# Tuning a minibinder against isopentenyldiphosphate isomerase

A leucine sits between two glutamates on one face of a helix, beside the edge of a β-sheet. This is our site on isopentenyldiphosphate isomerase from Cytophagales.

Target sequence: MEYLAIYNAQNEPLQQTLPRRQVHELGHWHRTAQIFVHHPEQGYLCHRRSRHKDLFPSLWDISIGGHLSPGESYETCAARELSEELGLAVTPADVRFVAVMSIDGQDEQAQLLDREHAGIFLYQTQREAQSFEFQREEIEVVQYVPVRQLVGELQAPEPVRAFIPLQTQFLEMLQLVQELVLKP

Starting minibinder: MSDEERDEELEEKLEALEEAAEKGESLIVIIPVGKTSFQFNSKNYKPEFFEFLYRILIKIIKQ

Computed backbone of the complex, before any changes:
């Protein structure tokens, strides 16, 4: 049973851990890391979630992400998630912290709440999409998408690919992350 | 709140973050943007970042 540390709405620790299922059933604030993987010529690495995921199965996400383990820092989690999900050997020094974004969301189909203080990170790479050794339990397929195309898809009323229903938040994240890409 | 009042409030928050960063002090400010919010800690950034951040946040708010 996976456990999550919980926080208040101001991202202050409550010094309590709860089963993941309870956190999402009751809507407790918790922390995640969301890492935007950027290739200078090919754009942002998006992925289609495995059909076996409990939340948003088979939908597209624009970052690599996961829950912080109890006691874990944002930076340590970001490096761990990249290493585990993409088969990389990265450390906290390889990721660039951008901001914390607090998202009060839900999965309506699953009737679960998803209240996250998401640590947003940037990881820049020259690796081709085919070179990643991703976890099949988490990821069906990965694809770089140029930023203009990605923004267009997120804004489209009838998009070509089905994203997690956080298009507004994704656009806000991209605005901030893209500015850091342009200003090394 | 009017656009002018919102812009002034945002500017005041970012000036406080910039000042704290110049002094090497930790100040945490939460900035609401629509139905979400961003949290910034002055210790994570150089002071110059906050002028840059104002421009980014205004762009996000206007979309």
């Amino acid at each position: 049973m996976e456990y999550l540390a919980i926080y208040n709405a101001q991202n202050e620790p409550l010094q309590q851990t709860l089963p993941r299922r309870q956190v999402h059933e009751l809507g407790h604030w918790h922390r995640t890391a969301q890492i935007f993987v950027h290739h200078p010529e090919q754009g942002y690495l998006c992925h289609r979630r495995s059909r076996h995921k409990d939340l948003f199965p088979s939908l597209w996400d624009i970052s690599i992400g996961g829950h912080l383990s109890p006691g874990e820092s944002y930076e340590t989690c970001a490096a761990r998630e990249l290493s585990e999900e993409l088969g990389l050997a990265v450390t906290p020094a390889d990721v660039r912290f951008v901001a914390v974004m607090s998202i009060d969301g839900q999965d309506e189909q699953a009737q679960l709440l998803d209240r996250e203080h998401a640590g947003i990170f940037l990881y820049q790479t020259q690796r081709e999409a085919q070179s990643f050794e991703f976890q099949r339990e988490e990821i069906e397929v990965v694809q770089y998408v140029p930023v203009r195309q990605l923004v267009g898809e997120l804004q489209a009323p009838e998009p070509v690919r089905a994203f997690i229903p956080l298009q507004t938040q994704f656009l806000e994240m991209l605005q901030l992350v893209q500015e850091l890409v342009l200003k090394p | 709140m009017s656009d002018e009042e919102r812009d002034e409030e945002l500017e005041e928050k970012l000036e406080a973050l910039e000042e704290a960063a110049e002094k090497g002090e930790s100040l945490i400010v939460i900035i609401p943007v629509g139905k979400t919010s961003f949290q910034f800690n002055s210790k994570n950034y150089k002071p110059e970042f906050f002028e840059f951040l104002y421009r980014i946040l205004i762009k996000i708010i206007k979309q």

All structures and changes in binding here are computed, not measured. The binder's second strand pairs with the target's sheet, while its second helix lies against the target's helix. Each variant mutates the parent sequence, meaning the best binder so far.

## F49Q and I56V

On the binder's second helix, F49 grazes target L180, and I56 rests against target L176 and E179. Which binds more strongly, the F49Q/I56V variant or the parent sequence?

The variant is predicted to be far stronger, and both mutations are kept. Q49 hydrogen-bonds to target R96 and the K183 backbone, while V56 retains isoleucine's partners and adds target Q175. Either mutation could be responsible.

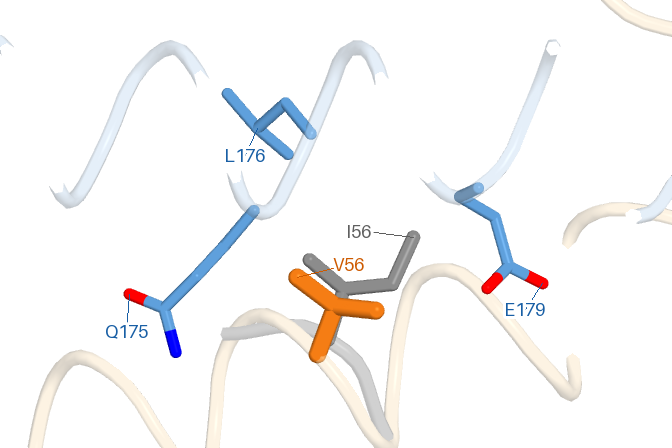
I56V beside target Q175, L176 and E179, with the old side chain gray, the new one orange and target residues blue. Each close-up shows one of several predicted models, with close polar atoms joined by dashes; the description keeps to bonds found in a majority of the models.

## S37T, F38Y, Q39E and N44G

Binder S37 and Q39 pair with the backbones of target S102 and V100. Between them, F38 touches target M101, E172 and L176, while loop residue N44 meets target F97. Which way does binding move with S37T, F38Y, Q39E and N44G?

Sharply downward, in the prediction, so the parent sequence stays. The strands still pair, but Y38 now hydrogen-bonds to target E172, and G44 loses F97. The added hydroxyl or a looser loop may be costly.

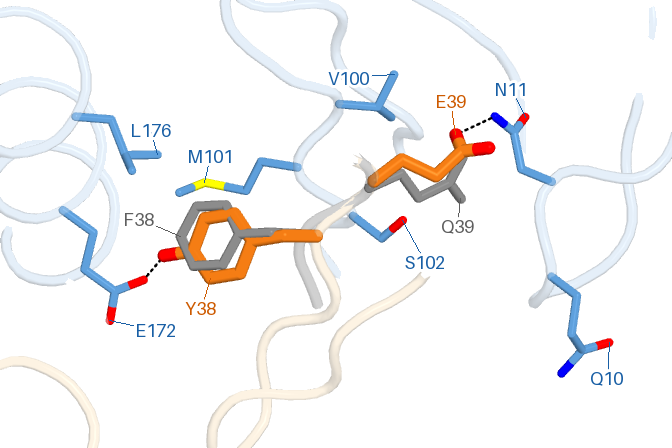
F38Y and Q39E near target N11, V100, M101, E172 and L176.

## I60R

Late in the binder's second helix, I60 leans on target E172 and Q175. What happens to affinity with I60R?

Predicted affinity falls steeply, and I60 stays. The variant cannot be placed reliably on the target. Despite the nearby glutamate, this position probably needs a nonpolar side chain.

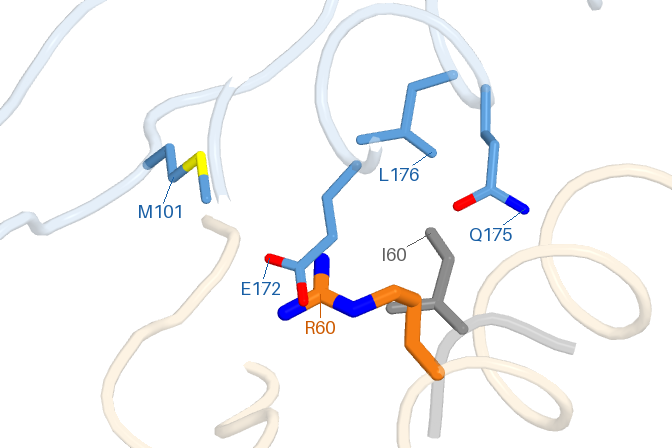
I60R, overlaid on the parent's pose, near target M101, E172, Q175 and L176.

## F38L

Binder F38 reaches from its strand to target M101, E172 and L176. Would the design bind better or worse after F38L?

Much worse, the prediction says, so F38 remains. L38 touches target M101 and L176 but misses E172, and binder T36 loses M101. Leucine likely fills this space less completely than the ring.

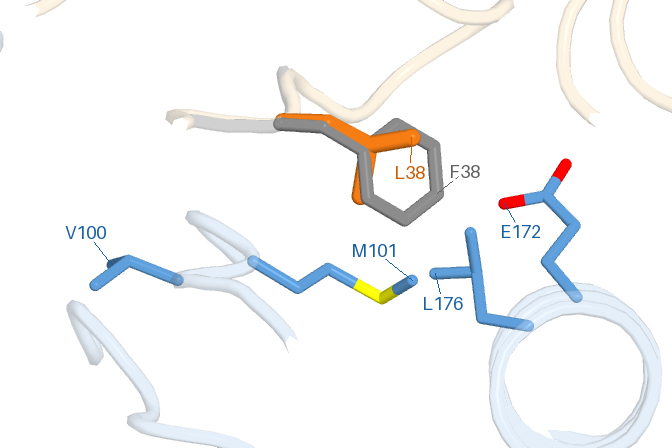
F38L among target V100, M101, E172 and L176.

## T36R

On the same binder strand, T36 contacts target M101 and Q169. Would T36R help or hurt?

It is predicted to help, and joins the parent sequence. R36 still touches target Q169 and forms a salt bridge with E172. Its length and positive charge plausibly suit this acidic spot.

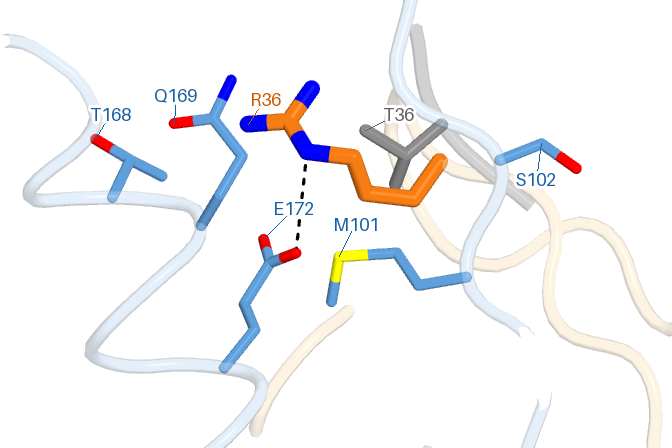
T36R near target M101, Q169 and E172.

## Q39E and F52Q

Binder Q39 hydrogen-bonds to target N11 and pairs with V100, while helix residue F52 lies against target K183. Can the Q39E/F52Q variant out-bind the parent sequence?

Yes, as modelled, and both mutations carry forward. E39 keeps the same contacts, while Q52 hydrogen-bonds to target E179 and touches L180. Glutamine may suit these charged surroundings better than a ring, though its effect is not isolated.

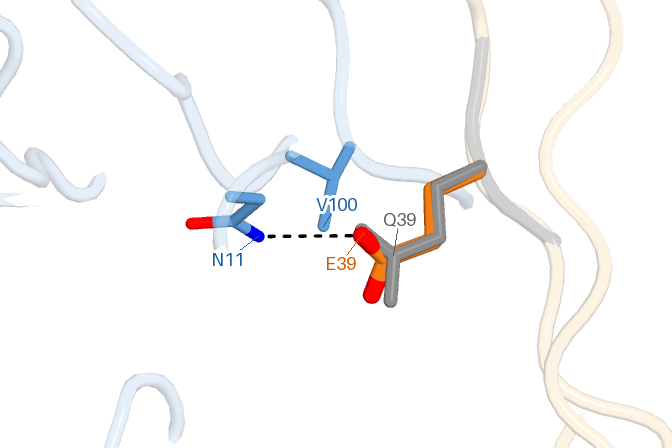
Q39E beside target N11 and V100.

## I60F

Binder I60 now sits against target E172 and L176. Which binds more strongly, the I60F variant or the parent sequence?

Neither: they are predicted to be about equal, and I60 stays. F60 adds target Q175, but binder V56 loses Q175 and L180, so gains and losses may cancel.

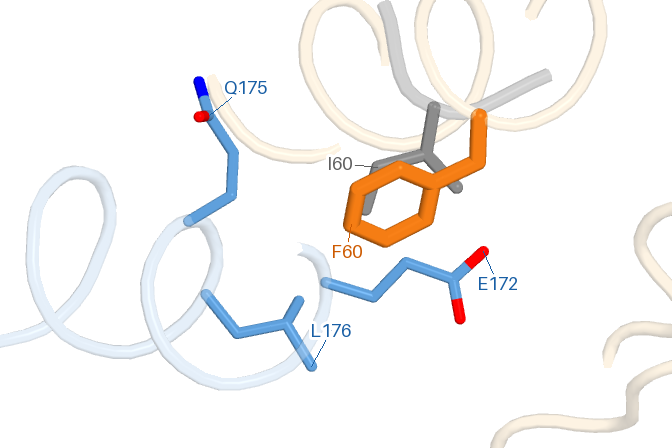
I60F against target E172, Q175 and L176.

## Y45L and I60F

In the binder's loop, Y45 hydrogen-bonds to the backbone of target V98 and touches L180. Binder I60 meets target E172 and L176. In which direction do Y45L and I60F shift binding?

Computed binding deteriorates badly, and both are dropped. No dependable arrangement of the complex emerges. Since I60F alone is neutral, Y45L is the likely cause, perhaps because branched leucine fits the loop poorly.

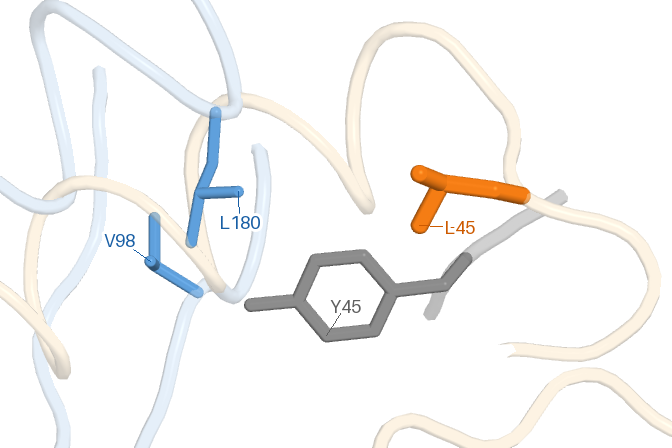
Y45L, overlaid on the parent's pose, near target V98 and L180.

## I30A, S37V, N44A and Y45M

On the binder's first strand, I30 brushes target Q10, and on its second, S37 hydrogen-bonds to target S102. Binder N44 contacts target R96 and F97, while Y45 contacts target V98 and L180. What do I30A, S37V, N44A and Y45M do to affinity?

Predicted affinity rises, and all four are kept. A30 has no lasting contact, V37 preserves the backbone pairing, and A44 and M45 rest on target F97. Binder Q49 gains hydrogen bonds to target R96 and the F97 backbone. Nonpolar packing around that ring may help, but no single mutation can be credited.

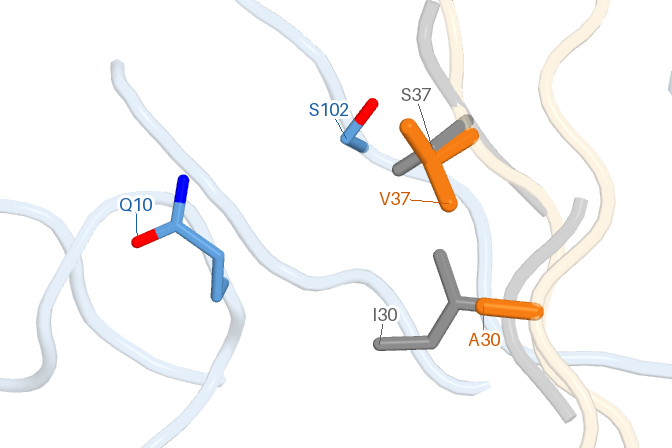
S37V and I30A with target S102 and Q10.

## V37T, M45F, Q49F and Q52A

Binder V37 pairs with target S102, and M45 touches target F97. Binder Q49 hydrogen-bonds to target R96 and F97, and Q52 to the target's K183 backbone. Is binding better or worse after V37T, M45F, Q49F and Q52A?

Worse, by prediction, so none is kept. T37 still pairs, but F45 shifts to target L180, and F49 and A52 offer only packing. Losing the glutamines' hydrogen bonds may contribute.

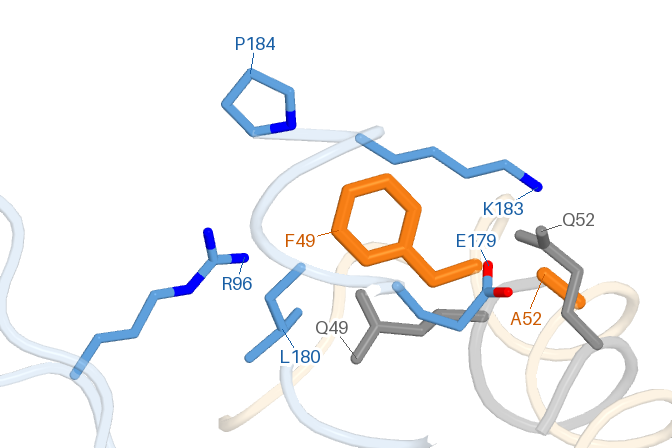
Q49F and Q52A, with the old binder overlaid on the new pose, near target R96, E179, L180 and K183.

## L53H and V56R

Midway along the binder's second helix, L53 nestles against target V98, L176, E179 and L180, and V56 against target Q175, L176 and E179. Would L53H and V56R help or hurt?

They are predicted to hurt greatly and are discarded. The binder's placement becomes uncertain. Polar side chains probably disrupt this nonpolar packing, though either mutation might suffice.

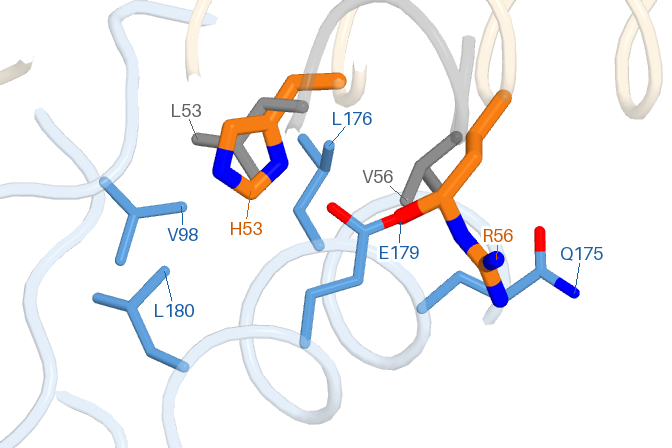
L53H and V56R near target V98, Q175, L176, E179 and L180.

## R6E, V37T, M45F and Q49Y

R6, on the binder's first helix, makes no consistent target contact. Binder V37 pairs with target S102, M45 meets target F97, and Q49 hydrogen-bonds to target R96 and F97. Can a variant with R6E, V37T, M45F and Q49Y out-bind the parent sequence?

No, its computed binding falls far short, and it is set aside. E6 stays clear and T37 still pairs, but F45 again trades target F97 for L180, and Y49 merely skims target P184. The rings may fit poorly, although the other mutations could contribute.

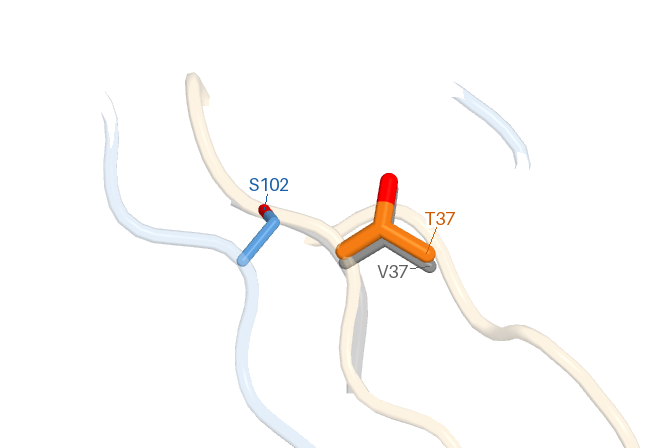
V37T beside target S102.

## N41E and I60F

Binder strand residue N41 only just reaches target F97, while I60 contacts target E172 and Q175. Which binds more strongly, the N41E/I60F variant or the parent sequence?

The parent sequence is predicted to be stronger, and stays. E41 settles against target F97 and F60 adds target L176, but binder M45 leaves F97 and Q49 loses its hydrogen bonds. I60F is neutral in an earlier background, so suspicion falls on N41E disturbing its neighbors.

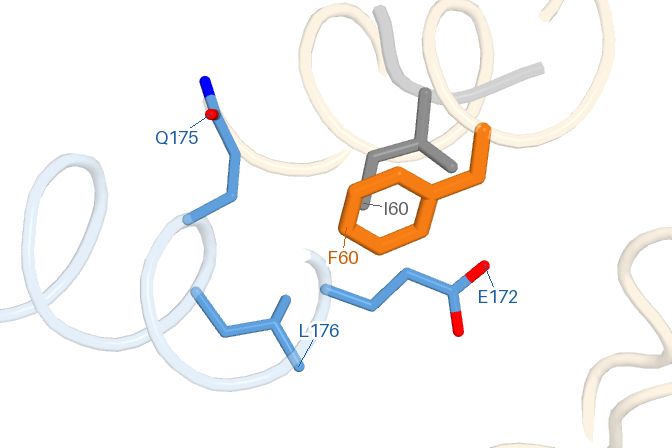
I60F beside target E172, Q175 and L176.

## R36L and L53Y

Binder R36 forms a salt bridge with target E172 and touches M101 and Q169. Binder L53 lies among target V98, L176, E179 and L180. What happens to affinity with R36L and L53Y?

Modelled affinity plunges, and neither is kept. Without a trustworthy structure, we can only suspect the lost positive charge, crowding by tyrosine, or both.

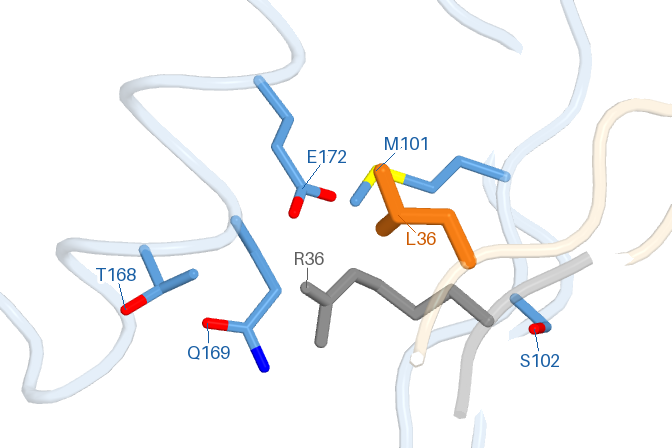
R36L, overlaid on the parent's pose, near target M101, Q169 and E172.

## Q52S

Binder Q52 hydrogen-bonds to the backbone of target K183. Would the design bind better or worse after Q52S?

Far worse, according to the prediction, so Q52 stays. S52 bonds to target E179 instead, and binder Q49 loses its bond to target R96. Serine may be too short, though these shifts hardly explain so large a drop.

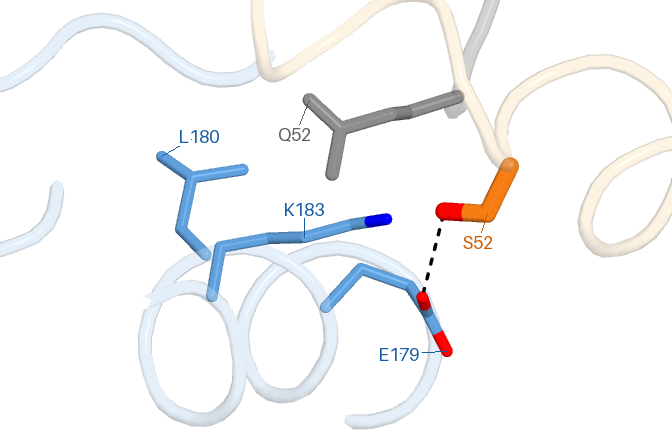
Q52S near target E179, L180 and K183.

## What this target wants

The best design carries I30A, T36R, S37V, Q39E, N44A, Y45M, F49Q, F52Q and I56V. It has a confidently modelled interface and is predicted to bind far better than the start.

Final sequence: MSDEERDEELEEKLEALEEAAEKGESLIVAIPVGKRVFEFNSKAMKPEQFEQLYRVLIKIIKQ

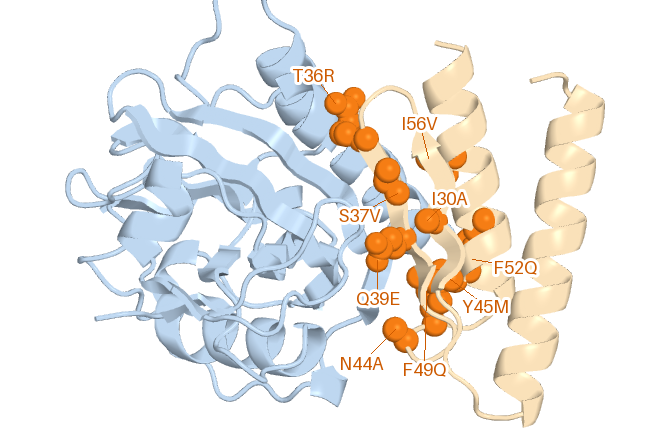
The final complex, with the target pale blue, the binder pale orange and side chains that differ from the start as orange spheres.

The predictions favor a binder strand whose positions 37 and 39 pair with the backbones of target S102 and V100. Beside it, nonpolar binder residues F38, L53, V56, L57 and I60 cover the region around target L176. At the rim, they favor arginine at binder position 36, facing target E172, and glutamines at 49 and 52, reaching target R96 and K183. Binder A44 and M45 cover target F97, though their support, like that for Q49, comes from combined mutations.

The predictions argue against shrinking binder F38 or Q52, and against arginine at 60, where phenylalanine is tolerated. Less directly, they discourage glutamate at 41, leucine or phenylalanine at 45, aromatic rings at 49, and bulky polar side chains at 53 and 56.